# Antibody substitutions against a bacterial PIG-L family deacetylase

Target, a bacterial PIG-L family deacetylase: MKILCVIAHPDDETLGCGGTMVRLVAEGHPVRVLLALRRSDPRGVEYWGTILQDFHRAAEVIGFEPVVSQPMVEERVADAGVRELHDVVLPHVEWADTVLTHWPGDVHQVHRTVARSVEIATRPFRRRRNVYSFEVPTSTDQAFGPAFVPHMYVVLEEEQAEVKVEAMGCYSTESAPGRTPEDLRRRMQVRGAEIGVRYAETFAVQRQFM

Starting Fv, numbered sequentially along each chain: VH: QVQLQQSGPGLVKPSGTLSLTCAVSGASIEDFQEDSWVRQSPGRGLEWIGGIVDPESRFYSPSLKSRVTMSVDQPKNQFSLHLTSVTAADTAVYYCARTEFKKDYWGQGTLVTVSS VL: DIQLTQSPSSLSVSVGDRVTITCRASQAIYRNLAWYQQKPGKAPKLLLYAANKLQSGVPSRFSGSGSGTDFTLTISSLQPEDFATYYCQHEGPLHFFGGGTKVEIK

Predicted structure:
């Protein structure tokens, strides 16, 4: 099963589905993470080389294939519309059997634009693909609504949960309160407790076909 | 198959500039992570010189930063090292390298001697 | 700046011996460490990445462990082709190498 994860910013893939990707890679599934957006804010522009290296290091720790599109779409262009992002995303969607991306109700407008680009690129008239949304701590959970509601739980072994936490350590420029090692463990444990296991990551089902 | 082929002079005069080029073939642009230069003095260890992460981003070893530049010729799939004000301490085997996901590739090595 | 200290600097060992090489980082580097093997006159060869992940084509007698500051490379039963110099490298923005460990025949 070919898995594509489409993200707005480096670290979204680890925050949202890092443990799930560790598990899928260990089960022999090809996992690709597409980074198509370049930051447009002054700090993101200044530290872009470091951000890319952090992304590549997280890829090594988790085992996903990192893909930085050529050319990248500027974030401020994606704020204005979805077309350029859709054109970059589509070839990778065509490779995939399953697509993971942002919650379309996320508070961050660029996360919504990425989700919209995947929604368009996965329209079933091309090919039926499973599409799931992940949640990003301190972003998805800060929207007024509609709220993320878990539909699918991925059960994680403790070592898979710890690899996610260690992969977040690769990101030197994206650290914040609510995303500490202890916070990330706590969130996976809360989701696990909802179904009687120690650790889980959760997804909303956008499309699923049998 | 990705291959790295080094070129450049093996002898440089003191206070001159060391210049080496690495030609990359068989690579996909989307697989790229970093192109770098590494050197090794005779009978001693490996020293990382610097790396190119994207067309605009360069990282250099702090000990060499004031004397080193690296450049990219995208149309030719080449990247280059320039080290100025060389001394005998810069005599080494110089390697270029490319990093891709779960893969690394190395050039053949070039012995550069700094001597009058 | 990250400094990597390898020990020992050299080993005299026999075929079949268990070999352990250590690498200590001057500050925490998580799992961002690679191990390289180099034979005379050859470019370095990647053995392990992300501290403990085996590069394709590398024999299973090689293993790595550690996270944070203390890392080890282990060769469970040394083979004749394993006599070489081994380097750890920080997988960070600045890719500093350790000083190397020469493994030679006793």
């Amino acid at each position: 099963m070919k898995i594509l994860c489409v993200i707005a910013h480096p670290d979204d893939e680890t925050l949202g589905c890092g443990g799930t990707m560790v598990r899928l890679v260990a089960e022999g599934h090809p996992v690709r993470v597409l980074l198509a957006l370049r930051r447009s804010d002054p700090r993101g522009v200044e530290y872009w080389g470091t951000i890319l290296q952090d992304f590549h290091r997280a890829a090594e720790v988790i085992g996903f294939e990192p893909v930085v599109s050529q050319p990248m779409v500027e974030e401020r262009v994606a704020d204005a519309g979805v077309r350029e992002l859709h054109d970059v995303v589509l070839p990778h969607v065509e490779w995939a059997d399953t697509v993971l991306t942002h919650w379309p109700g996320d508070v961050h407008q660029v996360h919504r634009t990425v989700a919209r680009s995947v929604e368009i690129a996965t329209r079933p008239f091309r090919r039926r693909r499973n599409v799931y949304s992940f949640e990003v701590p301190t972003s998805t959970d800060q929207a007024f609504g509609p709220a993320f509601v878990p539909h699918m739980y991925v059960v994680l072994e403790e070592e898979q949960a710890e690899v996610k936490v260690e992969a977040m350590g690769c990101y030197s420029t994206e650290s914040a309160p609510g995303r500490t090692p202890e916070d990330l463990r706590r969130r996976m444990q809360v989701r696990g407790a909802e179904i009687g296991v120690r650790y889980a990551e959760t997804f909303a089902v956008q499309r699923q076909f049998m | 198959q990705v291959q790295l082929q080094q070129s450049g002079p093996g002898l440089v005069k003191p206070s001159g500039t060391l210049s080496l080029t690495c030609a990359v073939s068989g690579a996909s642009i989307e697989d790229f992570q970093e192109d770098s230069w590494v050197r090794q003095s005779p009978g001693r260890g490996l020293e990382w010189i610097g790396g190119i992460v994207d067309p605009e981003s360069r990282f250099y070893s702090p000990s060499l930063k004031s004397r080193v530049t690296m450049s990219v010729d995208q149309p030719k799939n080449q990247f280059s090292l320039h080290l100025t004000s060389v001394t005998a301490a810069d005599t080494a085997v110089y390697y270029c390298a490319r990093t891709e996901f779960k893969k690394d590739y190395w050039g053949q090595g070039t012995l550069v001697t700094v001597s009058s | 700046d990250i400094q990597l200290t390898q020990s020992p600097s050299s080993l005299s060992v026999s075929v079949g011996d268990r070999v352990t090489i250590t690498c200590r980082a001057s500050q925490a580097i998580y799992r961002n460490l690679a191990w390289y093997q180099q034979k005379p006159g050859k470019a370095p060869k990647l053995l392990l990445y992300a501290a403990n992940k085996l590069q394709s084509g590398v024999p299973s007698r090689f293993s790595g462990s550690g996270s944070g500051t203390d890392f080890t490379l282990t060769i469970s039963s040394l083979q004749p082709e394993d006599f070489a110099t081994y380097y750890c490298q920080h997988e960070g923005p600045l890719h500093f190498f350790g000083g190397g460990t020469k493994v030679e025949i006793k």

All structures and binding effects described here came from computational prediction, not from experiment.

## Trial 1: VH Val53 to His, VL Asn32 to Phe

In the starting design, VH Val53 (CDR-H2) packed against target Leu52 and Gln53, and VL Asn32 (CDR-L1) against target Arg57. Predicted binding by the variant fell far behind that of the starting design, which remained the working design. No reliable pose emerged. Either ring may have been too bulky against the target's helix.

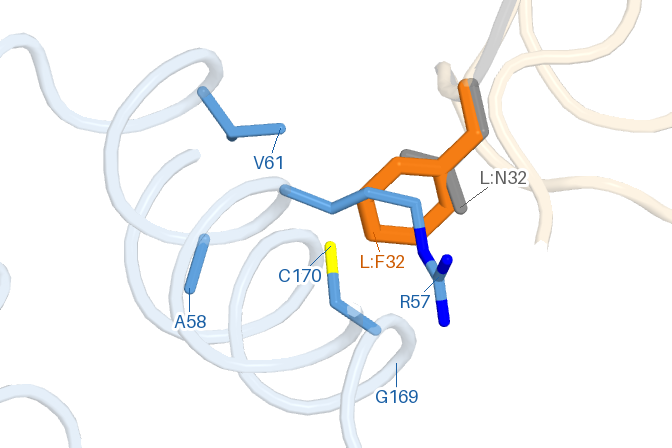
VL Asn32 to Phe, overlaid on the earlier pose near target Arg57, Val61 and Cys170, with the old side chain gray, the new one orange and target residues blue. Throughout, dashed lines are the polar contacts of just the one model drawn; the discussion ignores those that don't recur across predictions.

## Trial 2: VL Tyr30 to His, Arg31 to Met, Asn32 to Gln

Along CDR-L1, VL Tyr30 lay against target Gly169, VL Arg31 formed a salt bridge with target Glu166, and VL Asn32 met target Arg57. The substitutions yielded a binder expected to grip less firmly than the working design and were dropped. Each new residue kept its packing partner, but uncharged methionine could not form the salt bridge, a plausible contributor.

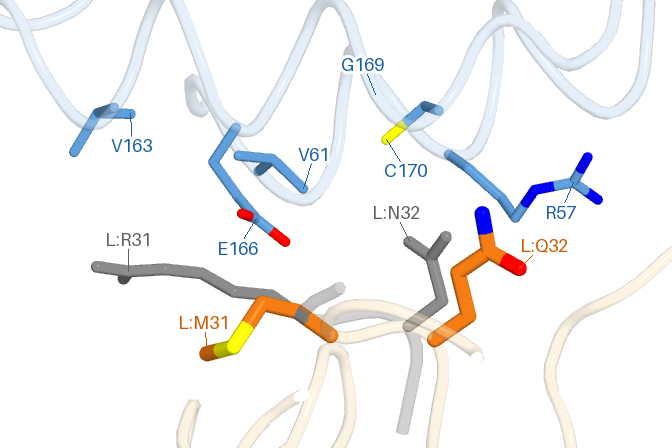
VL Asn32 to Gln and Arg31 to Met, with target Arg57, Val61 and Glu166.

## Trial 3: VH Ile29 to Asp, VH Phe101 to Leu, VL Arg31 to Gln

VH Ile29 rested on target Gln70, VH Phe101 (CDR-H3) covered target Ala59 and Gly63 through Pro66, and VL Arg31 paired with target Glu166. The computed verdict was strongly detrimental, and the variant was discarded. It had no dependable pose. Losing a broad aromatic surface, a hydrophobic contact and a positive charge together may have been too much.

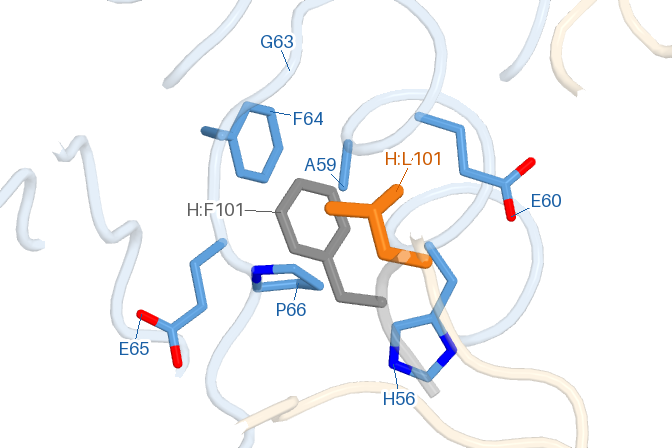
VH Phe101 to Leu, overlaid on the earlier pose near target Ala59 and Gly63 through Pro66.

## Trial 4: VH Phe32 to Asn, VL Glu91 to Arg

VH Phe32 (CDR-H1) only grazed target His56. VL Glu91 (CDR-L3) made a backbone hydrogen bond to target Arg57 but sat near the like-charged target Glu60. Predicted binding surpassed that of the working design, and both substitutions were kept. VL Arg91 formed a salt bridge with target Glu60, while VH Asn32 made no stable contact. Turning repulsion into attraction probably helped, although the substitutions were not tested separately.

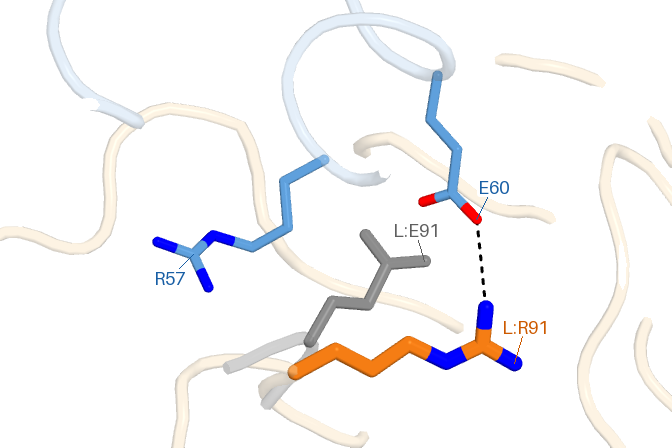
VL Glu91 to Arg, with target Arg57 and Glu60.

## Trial 5: VH Val53 to Leu, VL Lys53 to Phe

VH Val53 sat against target Leu52 and Gln53, while VL Lys53 (CDR-L2) hydrogen-bonded to the backbone of target Glu60 and Val61. This pair gave a much weaker modelled grip and was not retained. The leucine kept the same partners, but the phenylalanine, which has no side-chain donor, only brushed the target. Lost hydrogen bonding or extra bulk could have been responsible.

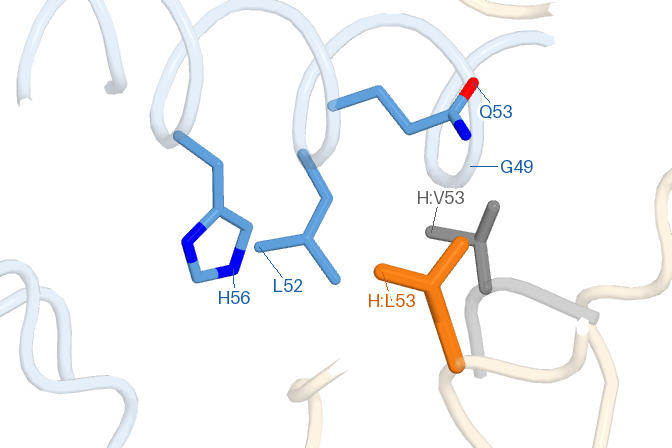
VH Val53 to Leu, with target Gly49, Leu52, Gln53 and His56.

## Trial 6: VH Gln33 to Ser, VH Phe59 to Asn, VL Arg91 to Leu

VH Gln33 (CDR-H1) packed against target His56, VH Phe59 (CDR-H2) covered target Gly49 and Gln53, and VL Arg91 paired with target Glu60. The prediction judged the combination highly detrimental, so the working design stood. No pose was trustworthy. Removing both the aromatic packing and the salt bridge was a possible cause.

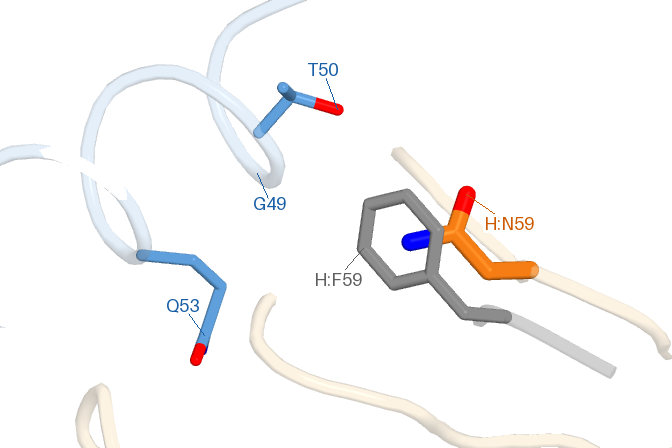
VH Phe59 to Asn, with target Gly49, Thr50 and Gln53.

## Trial 7: VH Asp31 to Leu, VH Gln33 to Ser, VL Arg91 to Leu

VH Asp31 (CDR-H1) lightly touched target Gln70, VH Gln33 leaned on target His56, and VL Arg91 bridged to target Glu60. Computed binding trailed that of the working design, which was unchanged. Both new VH residues made only glancing contacts, and VH Asn32 gained a hydrogen bond to the backbone of target Val68. VL Leu91 made a backbone hydrogen bond to target Arg57 but offered no charge, which likely mattered.

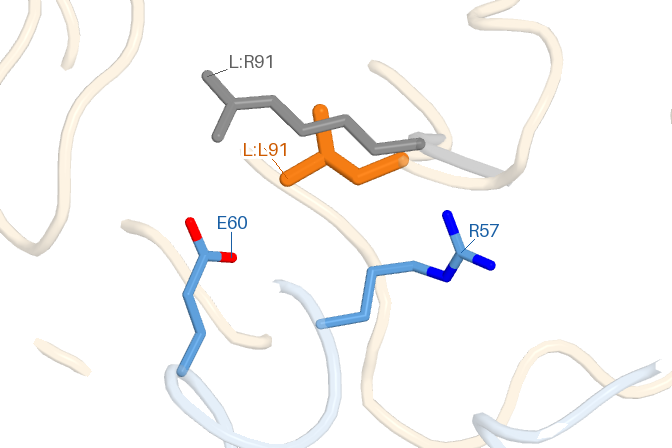
VL Arg91 to Leu, with target Arg57 and Glu60.

## Trial 8: VH Asp31 to Leu, VH Gln33 to Ser

The same VH substitutions were made alone, replacing the aspartate near target Gln70 and the glutamine on target His56. They yielded a binder predicted to hold more firmly, which became the working design. VH Leu31 packed against target Gln70, VH Ser33 skimmed target His56, and VH Asn32 again bonded to the target Val68 backbone. Leucine may have suited this largely uncharged patch better than aspartate. Since trial 7 differed only at VL position 91, the comparison isolated the advantage of arginine over leucine there.

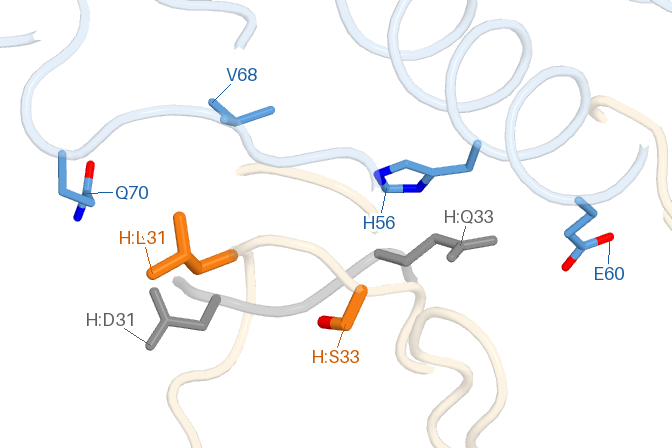
VH Asp31 to Leu and Gln33 to Ser, with target His56, Val68 and Gln70.

## Trial 9: VH Glu30 to Asp, VH Asp104 to His, VL Pro93 to Ala

VH Glu30 (CDR-H1) and VH Asp104 (CDR-H3) had no lasting target contacts, and VL Pro93 (CDR-L3) grazed target Thr50 and Gln53. The modelled effect was beneficial, and all three were carried forward. VH Asp30 hydrogen-bonded to target Gln70, while neighbouring VH Leu31 gained packing on target Val68 and Met72 and a backbone hydrogen bond to target His56. VL Ala93 made a backbone hydrogen bond to target Gln53, perhaps because alanine frees the amide that proline ties up. VH His104 still made no steady contact. The gains apparently outweighed a few contacts lost elsewhere.

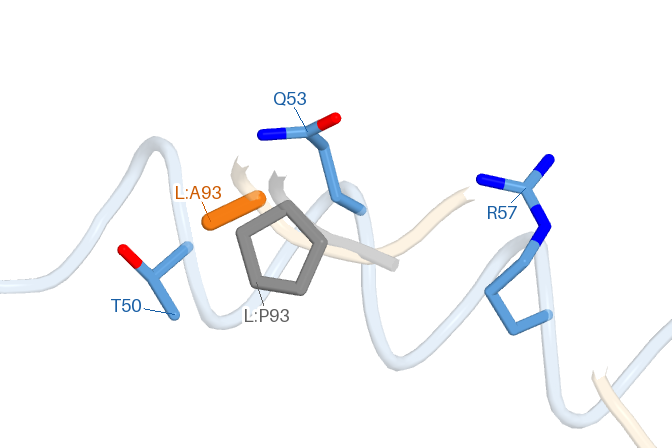
VL Pro93 to Ala, with target Thr50, Gln53 and Arg57.

## Trial 10: VL Asn32 to Leu, VL Arg91 to Glu

Both original residues packed against target Arg57, VL Arg91 doing so despite their like charges while also bridging to target Glu60. Predicted binding lagged far behind the working design, and neither substitution was kept. VL Leu32 additionally reached target Cys170, but VL Glu91 put a negative charge back beside target Glu60, the likelier problem. The salt bridge from VH Asp54 to target Arg38 also disappeared.

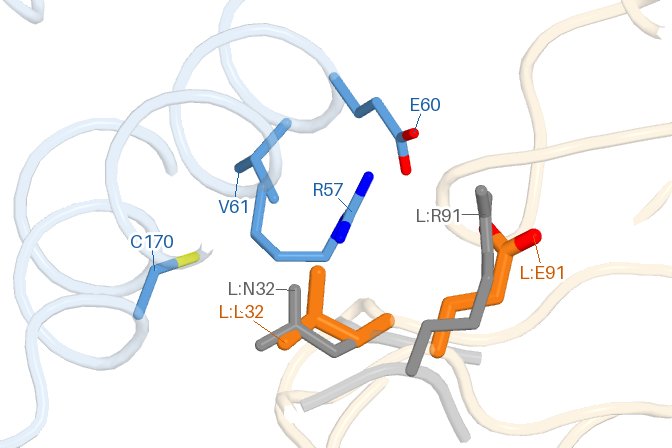
VL Asn32 to Leu and Arg91 to Glu, with target Arg57, Glu60, Val61 and Cys170.

## Trial 11: VH Ser57 to Asn, VL Tyr49 to Ser, VL Arg91 to Asp

VH Ser57 (CDR-H2) brushed target Trp48 and Gly49. Framework residue VL Tyr49 lay against target Glu60, the salt-bridge partner of VL Arg91. The resulting binder was expected to grip far less firmly and was set aside. VH Asn57 packed against target Gly49, VL Ser49 hydrogen-bonded to target Glu60, and VL Asp91 contacted target Arg57. These contacts apparently could not replace the salt bridge and the tyrosine ring.

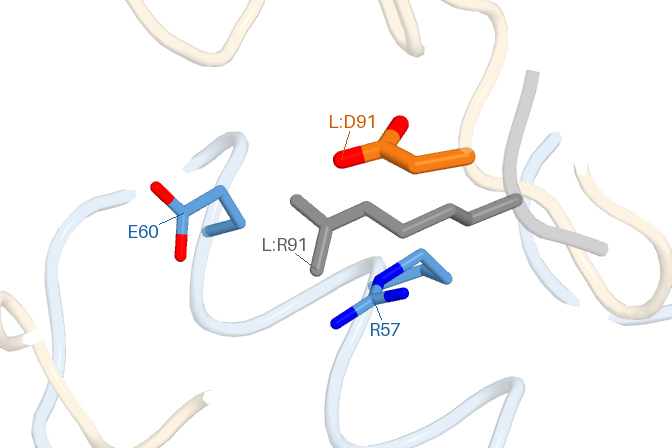
VL Arg91 to Asp, with target Arg57 and Glu60.

## Trial 12: VH Phe59 to Leu, VL Tyr30 to Ser

These aromatic residues lay on target helices, VH Phe59 at Gly49 and Gln53 and VL Tyr30 at Gly169. The predicted effect was inconsequential, and the working design stayed. VH Leu59 made only light contact, while VL Ser30 hydrogen-bonded to the backbone of target Glu166. Either the rings contributed little, or new hydrogen bonds offset the lost packing.

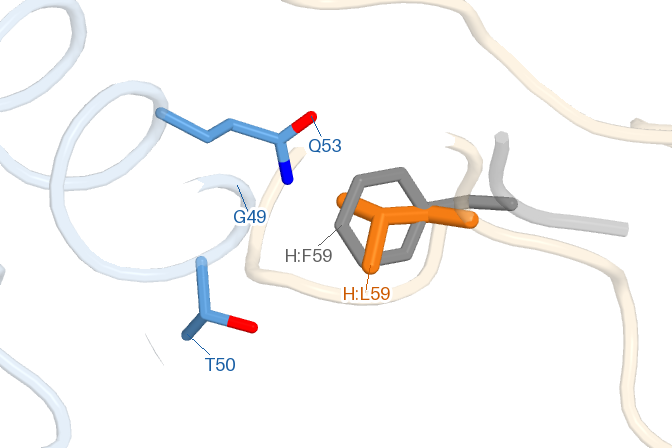
VH Phe59 to Leu, with target Gly49, Thr50 and Gln53.

## Trial 13: VH Phe59 to Ile, VL Asn32 to Ser, VL Arg91 to Glu

VH Phe59 covered target Gly49 and Gln53, VL Asn32 met target Arg57, and VL Arg91 paired with target Glu60. Modelled binding fell far short of the working design, so the variant was dropped. The isoleucine preserved the packing, but the serine hardly reached the target. VL Glu91 again faced target Glu60, on which VL Tyr49 and Ala50 no longer packed, consistent with repulsion disturbing this patch.

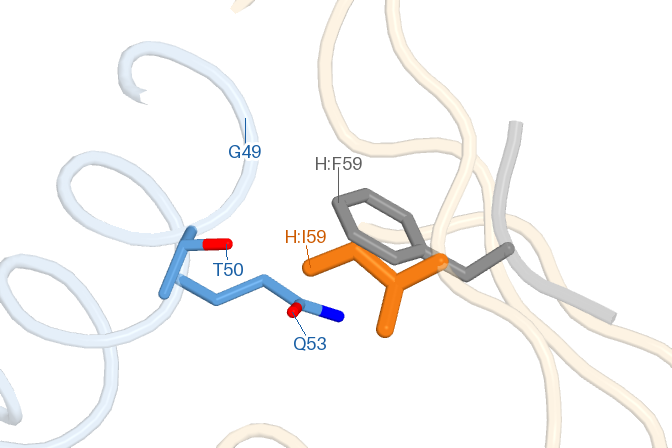
VH Phe59 to Ile, with target Gly49, Thr50 and Gln53.

## Trial 14: VH Asp30 to Glu, VL Arg91 to Ser

VH Asp30 hydrogen-bonded to target Gln70, and VL Arg91 spanned target Arg57 and Glu60. The substitutions gave a far weaker predicted grip and were not adopted. VH Glu30 lost steady contact, and VH Leu31 lost its hold on target His56, Val68 and Met72, suggesting that the shorter aspartate had helped seat the loop. VL Ser91 only grazed target Arg57 and formed no salt bridge. Both losses may have contributed.

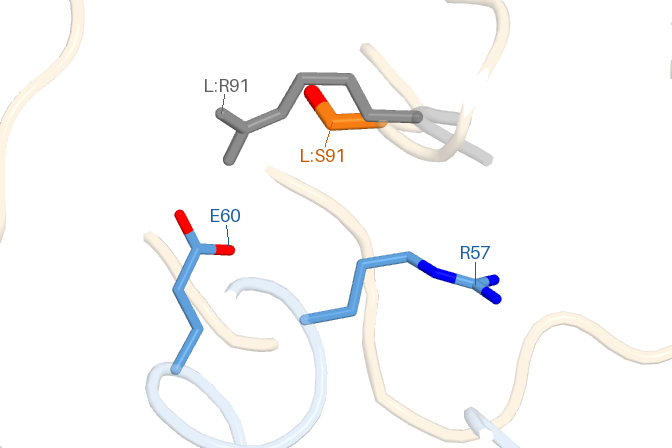
VL Arg91 to Ser, with target Arg57 and Glu60.

## The final design

The best design came from trial 9. It carried VH Asp30, Leu31, Asn32, Ser33 and His104, with VL Arg91 and Ala93. It was predicted to bind far better than the starting design, through a confidently modelled interface.

Final sequence: VH: QVQLQQSGPGLVKPSGTLSLTCAVSGASIDLNSEDSWVRQSPGRGLEWIGGIVDPESRFYSPSLKSRVTMSVDQPKNQFSLHLTSVTAADTAVYYCARTEFKKHYWGQGTLVTVSS VL: DIQLTQSPSSLSVSVGDRVTITCRASQAIYRNLAWYQQKPGKAPKLLLYAANKLQSGVPSRFSGSGSGTDFTLTISSLQPEDFATYYCQHRGALHFFGGGTKVEIK

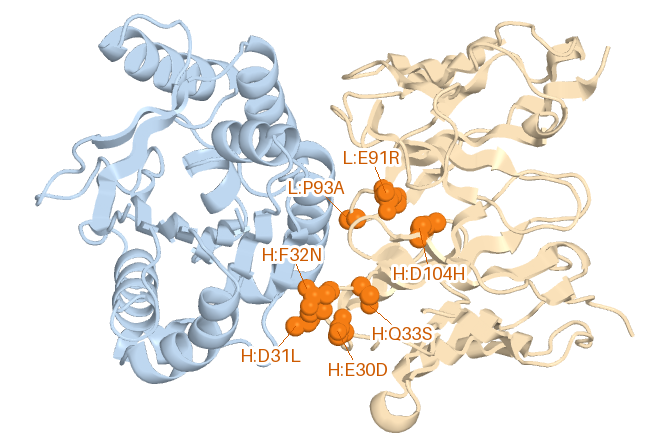
The whole final complex, with the target pale blue, the binder pale orange and side chains that differ from the start as orange spheres.

## What this target wants from a binder

The predictions most clearly favored arginine at VL position 91, opposite target Glu60. Every variant that replaced it with an acidic or neutral residue fared worse, although only leucine was isolated by comparison.

In CDR-H1 they favored a short hydrogen-bonding VH Asp30 at target Gln70, hydrophobic VH Leu31 against target Val68 and Met72, VH Asn32 bonding to the target strand, and a small VH Ser33. In CDR-L3 they favored VL Ala93, with its backbone available to target Gln53. These arrived in groups, so individual credit remained uncertain.

The favored design also retained aromatic VH Phe101 over target Gly63 through Pro66, and salt bridges from VL Arg31 to target Glu166 and VH Asp54 to target Arg38. Variants with larger side chains at VH Val53 or VL Asn32, or without the donor at VL Lys53, were disfavored, though always alongside other changes. VH Phe59 and VL Tyr30 appeared more forgiving. Above all, the predictions argued against leaving target Glu60 unpaired or facing it with another acid.